A tryptophan on one helix, with two glutamates just before it, marks the site that this 73-residue minibinder is designed to cover. The target is a GAF domain-containing protein from the FCB group, possibly just one domain of it. All structures and binding effects here are model predictions, and experiments might show something different.

The target sequence: MAEKPMYREMMTDLERTVSEGGTAEEVLKAVCDYLCREHPECDWAGYYLVDPSAEGELFLGPYAGAPTEHDRIRFGEGVCGQAASGLKTFLVDDVAEEDNYLSCSPEVRSEIVVPVFHEGVLAGEIDLDSHHISGFGPEDGEFLEWLAGLTAEFADRARKGEGGS

The starting binder: MTLEEAIEAAKEMIDDAEGWEMEIRDYETSVMLIFERISEDDPDYVERYSYYLKKDGDDYTGSPVPYAYFRRR

The two are predicted to dock like this:
Amino acid sequence: MAEKPMYREMMTDLERTVSEGGTAEEVLKAVCDYLCREHPECDWAGYYLVDPSAEGELFLGPYAGAPTEHDRIRFGEGVCGQAASGLKTFLVDDVAEEDNYLSCSPEVRSEIVVPVFHEGVLAGEIDLDSHHISGFGPEDGEFLEWLAGLTAEFADRARKGEGGS
Amino acid sequence: MTLEEAIEAAKEMIDDAEGWEMEIRDYETSVMLIFERISEDDPDYVERYSYYLKKDGDDYTGSPVPYAYFRRR
């Protein structure tokens, strides 16, 4: 991963994006915008955040790409819900082969979901969609796991309300 | 904590850490600790634990990152 120029450039740019600041929601939105702009396979990027007042539910946070009707996802539902309940990364090569998939749009063919932990607690997930089958690979998983670490504090602040400091 | 202390802390969170291969990804503002092994259930698959360590001067602060299970490529 670190050896490929594309990932190295994205990591540098994302570190700058996070350091430039703003509200937690603004930082996460900028991260999503960056991914959709610069990652060749990323057609949709978003954070689903753990609702601090509703056990076992995720709500849609900042995102980039086409609008979705899945504003809330319960743990165990779809790829995002399974990542939340299983506390693990899901790499889906072909959504058509997934029995437990929440269709966002007919154009989505593959998906990767990475949980975001802050101080040992699940704060949310990074969810990327591609219009290509097998759009993401294990190297994207490692990259997004790094990004989850980089943005964990912002995901936790965003789910609790920016002023919840 | 030092990097050495952070590595030991990460190993304590993994059952049977001695059975895993560890790699270190050293980046400008962070280190990733990557623990991998070939799955006992299916030799075409790899299990991975990742740990994100933020650099803060000579110290490191870490958070666990998820378990992953993926096909060898």

The binder lays a β-sheet across the target's E142, E145 and W146. Each step mutates the working design, the best binder so far, and is compared with it.

Q: What does the loop mutation Y27->I do?

A: Computed binding goes down. Y27 packs against the target's M1, A2, M11 and W146, while isoleucine reaches only M11 and W146. The broad ring probably covers this patch better. Binder T29 gains a backbone hydrogen bond to target E15, but binder E36 comes near the like-charged target E142.

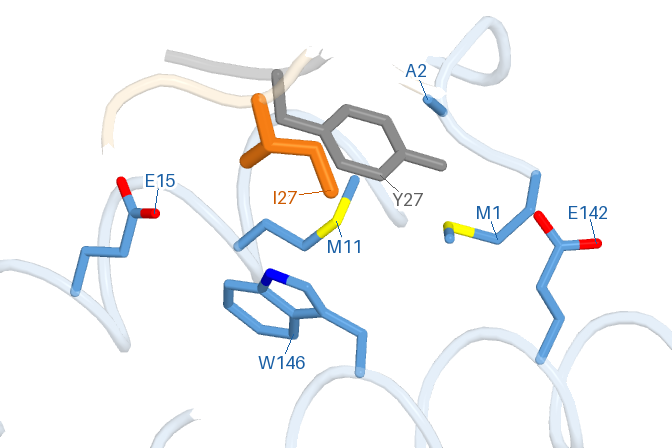
Y27->I near target M1, A2, M11 and W146, with the old side chain gray, the new one orange and target residues blue. Here and below, any dashes link polar atoms that lie close in one sampled model; the text counts only contacts that most of the models share.

Q: How about Y27->R together with S30->V?

A: The pair is predicted to be very damaging. The model cannot place the binder reliably, so new contacts are unknown. Arginine brings charge to a greasy patch, and valine cannot make strand residue S30's hydrogen bond to target W146. Either could be responsible.

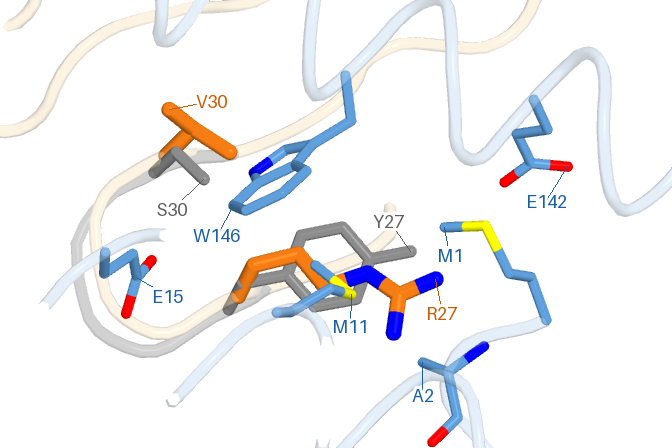
Y27->R and S30->V, laid onto the earlier pose, near target M11, E15 and W146.

Q: What happens with Y52->V, on the third strand?

A: This is a much poorer predicted binder. Tyrosine lies across the target's W146, G149 and L150, and valine falls short of L150. Glycine has no side chain, so it likely leaves a hollow that a large ring fills well.

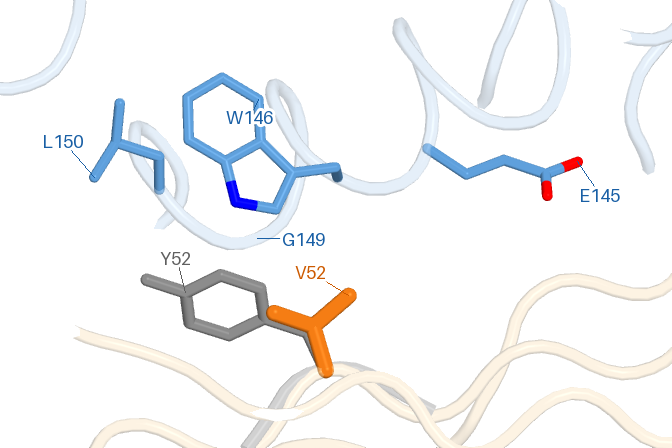
Y52->V beside target W146, G149 and L150.

Q: Does P64->T matter?

A: It is predicted to be tolerated. Either residue in this loop only grazes target F117, so little is at stake. The working design keeps proline.

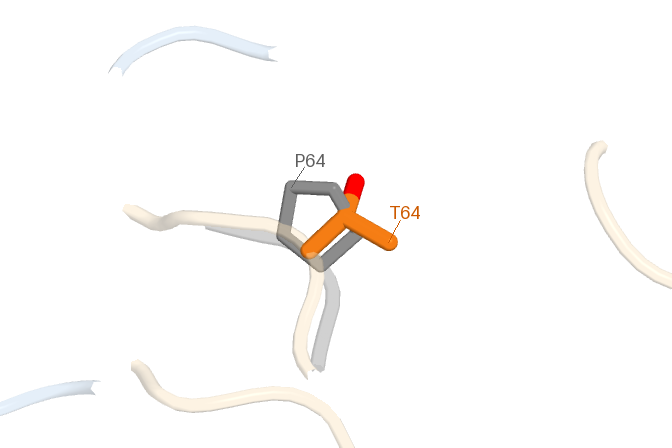
P64->T, with no target residue close enough to draw.

Q: What if Y27->I is combined with R48->Q?

A: The binder is far less likely to bind, by the model, which finds no dependable pose. Y27->I alone costs less, implicating the second mutation. On the third strand, R48 packs against target E142 and forms a salt bridge with E145, which neutral glutamine cannot replace.

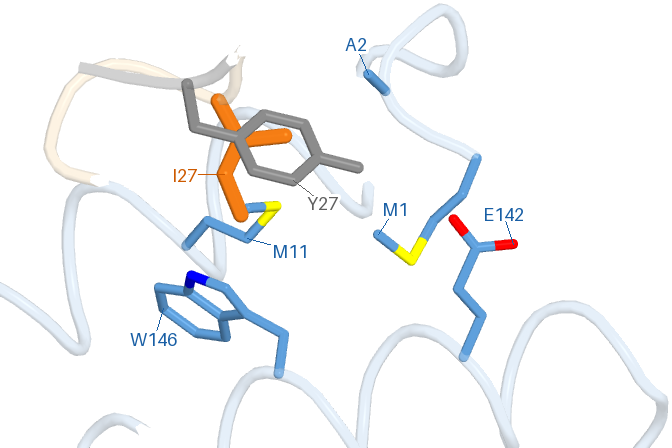
Y27->I, laid onto the earlier pose, near target M11 and W146.

Q: What does S30->W do?

A: It is predicted to destabilize the complex severely, leaving the pose uncertain. Serine's small hydroxyl hydrogen-bonds to target W146, and a bulky indole probably cannot fit the same space.

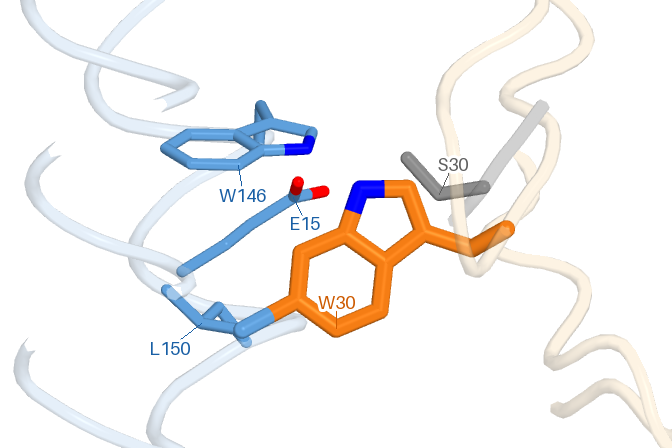
S30->W near target E15, W146 and L150.

Q: And I34->R, on the second strand?

A: Computed binding drops sharply. Isoleucine packs against target E142, and arginine keeps that contact while adding a salt bridge, so the local contacts don't explain the loss. Binder R25 and R48 already attend to E142, and another arginine may crowd them. Farther off, binder P66 trades target V114 and E145 for F117.

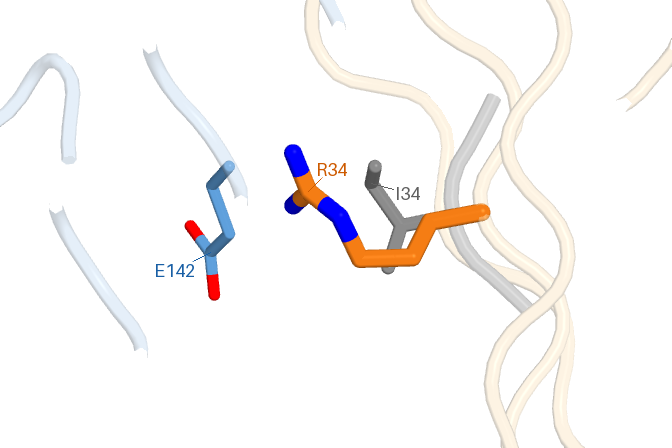
I34->R beside target E142.

Q: How do I34->L and Y52->A fare together?

A: They make a far poorer predicted binder. Leucine still packs against target E142, but alanine gives up the tyrosine's packing and merely brushes target E145 and G149. Given the valine result, position 52 is the likelier cause, though this step cannot separate the two.

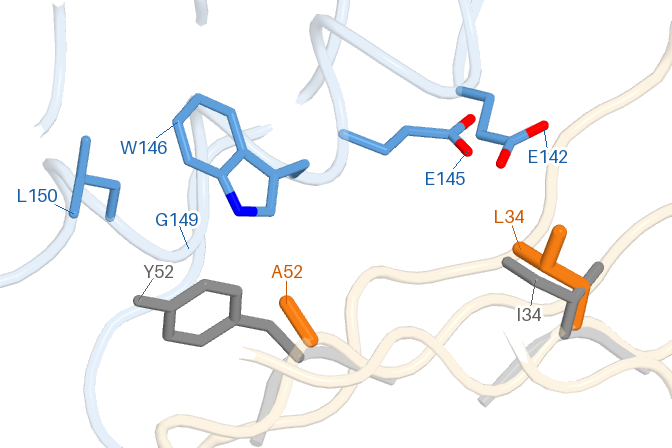
I34->L and Y52->A near target E142, W146, G149 and L150.

Q: What about R71->Q and R73->S, at the binder's tail?

A: Computed binding is essentially unchanged. Position 71 skims target P138 with either side chain, and serine loses R73's faint contact with target D93. These peripheral charges seem to contribute little, and the working design stays as it is.

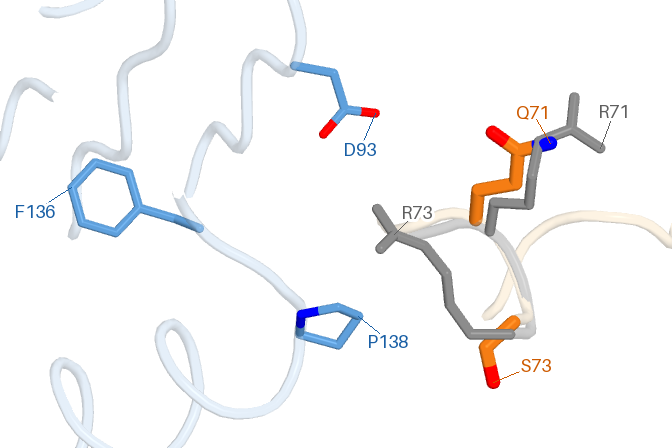
R71->Q and R73->S near target D93, F136 and P138.

Q: What follows from S30->K with P66->Y?

A: The combination is predicted to be highly damaging, and no trustworthy pose emerges. Lysine replaces the small partner of target W146. Tyrosine puts a large ring where P66, on the fifth strand, nestles against target K88, V114, P115 and E145. Crowding at either spot is plausible.

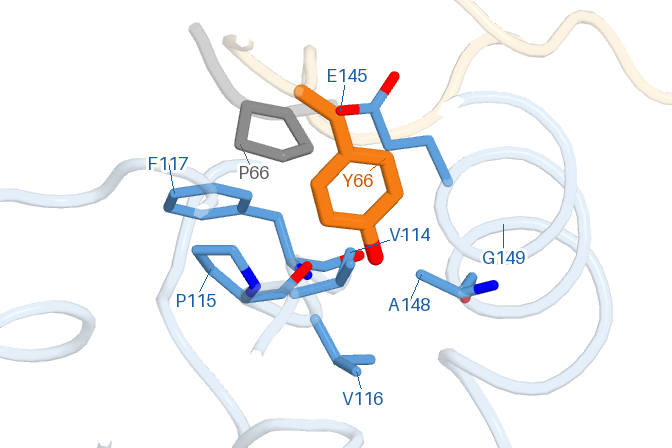
P66->Y, laid onto the earlier pose, near target V114, P115, F117 and E145.

Q: What is the effect of M32->W?

A: The model finds binding much less likely and cannot settle on a pose. From the second strand, methionine packs against target E145 and W146. Its slim, flexible chain presumably fits where a rigid double ring does not.

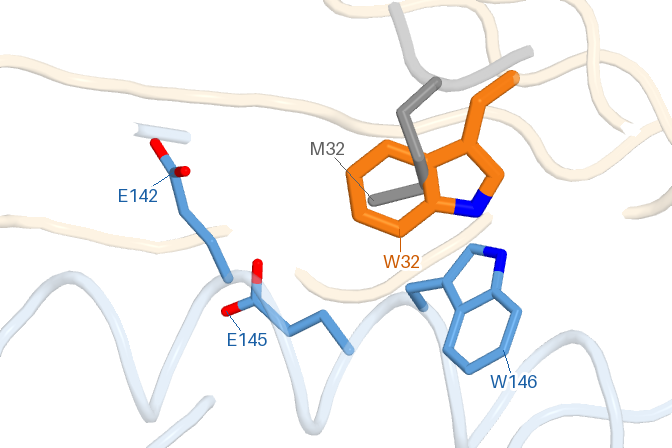
M32->W near target E142, E145 and W146.

Q: Does E28->V change anything?

A: It is predicted to be neutral. This loop glutamate sits near the like-charged target E15, which valine hardly contacts. The repulsion may be mild because water can screen it. The mutation is not kept.

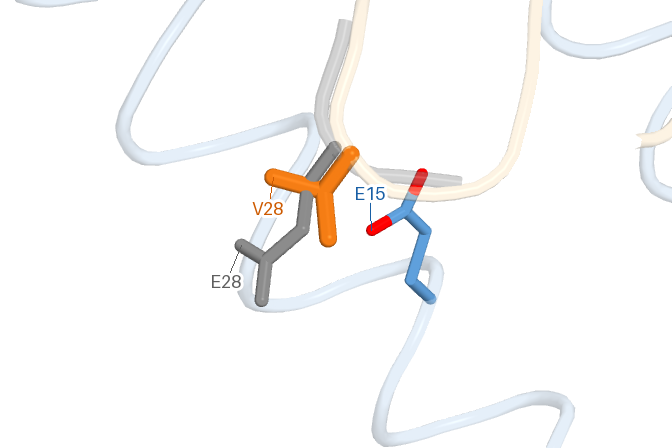
E28->V beside target E15.

Q: And E28->P with V65->L, both in loops?

A: Computed binding holds steady. Proline also removes the charge near target E15. V65 lightly touches target F117 and E145, and leucine only E145, so both positions appear marginal. Neither mutation is carried forward.

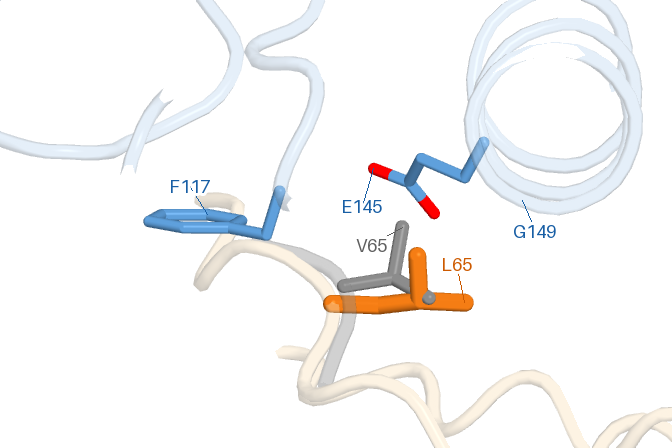
V65->L near target F117, E145 and G149.

Q: What does Y52->N do?

A: It is predicted to destabilize the complex greatly. Asparagine hydrogen-bonds to the backbone of target W146 but loses the ring's packing on W146, G149 and L150. As with valine and alanine, a smaller side chain seems to leave too much surface uncovered.

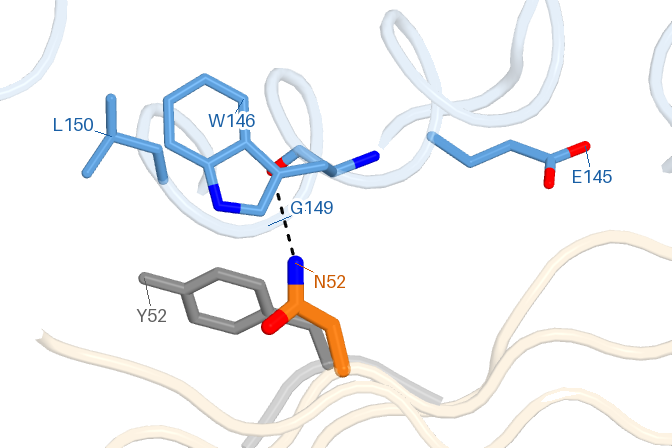
Y52->N beside target W146, G149 and L150.

Q: How does P66->V fare?

A: It is predicted to be advantageous, and joins the working design. Valine keeps target P115 and E145 and exchanges K88 and V114 for F117. Binder P64 now packs against target F117 and G120, although binder S50 loses its packing on E145. Valine is branched at its β-carbon and has the backbone NH that proline lacks, so it probably suits a strand better.

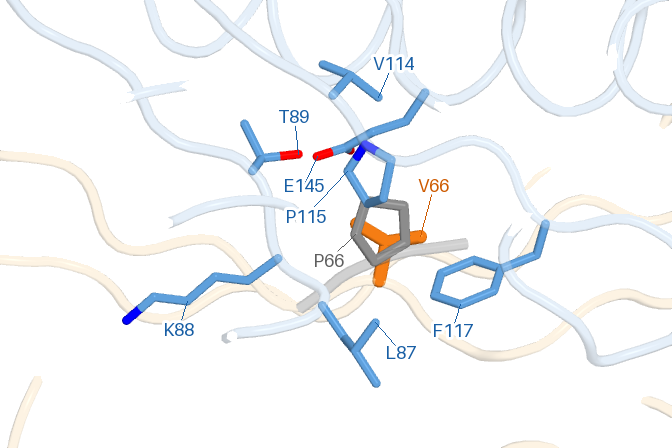
P66->V among target K88, V114, P115, F117 and E145.

Q: What about S63->Q with V66->I?

A: This is a better predicted binder, and both mutations are kept. Loop residue S63 has no stable target contact, whereas glutamine reaches target F117 and hydrogen-bonds to the backbone of E119. Isoleucine keeps valine's partners, and binder S50 packs against target E145 again. The added reach and bulk may both help, but their shares are unknown.

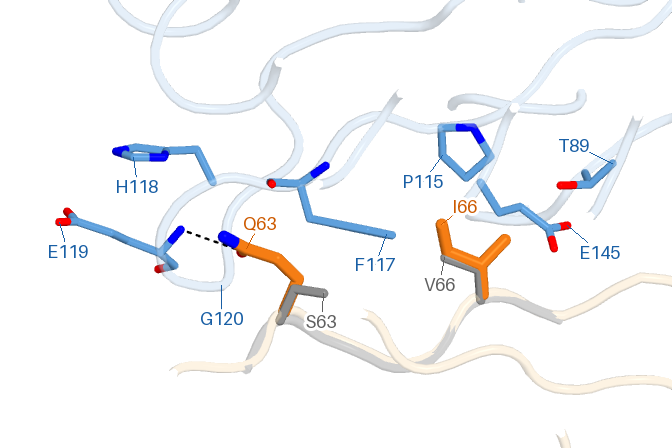
S63->Q and V66->I near target P115, F117, E119 and E145.

The best design overall carries S63->Q and P66->I. It is a far better predicted binder than the start, with a confidently modelled interface.

The final sequence: MTLEEAIEAAKEMIDDAEGWEMEIRDYETSVMLIFERISEDDPDYVERYSYYLKKDGDDYTGQPVIYAYFRRR

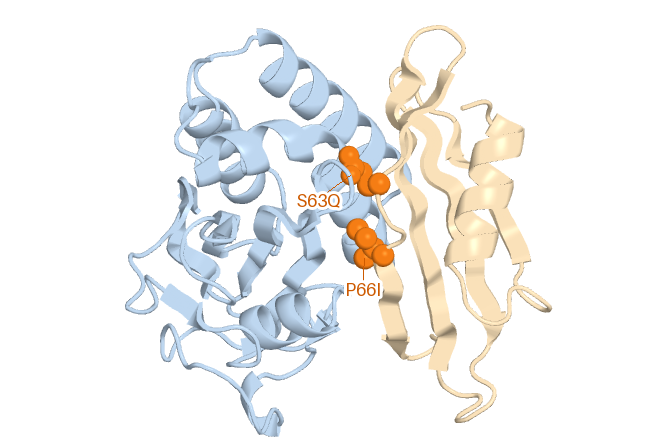
The final complex, with the target pale blue, the binder pale orange and side chains that differ from the start as orange spheres.

So what does this target want? Around its W146, the predictions favor large aromatics at binder positions 27 and 52, a small hydrogen-bonding serine at 30 and a slender methionine at 32. Facing the target's E142 and E145, they favor keeping R48's positive charge and I34's nonpolar packing. Binder R25 and S50 add polar contacts there, and Y67 pairs its backbone with target T89, though none of these three is varied.

Toward the target's P115 and F117, the predictions favor a β-branched hydrophobic residue at binder position 66, best as isoleucine alongside a glutamine at 63 that reaches the target backbone. Binder positions 28, 64, 65, 71 and 73 tolerate the changes tried. The model argues against shrinking the two tyrosines, forcing bulk into 30 or 32, and assuming that an extra salt bridge or hydrogen bond will improve binding.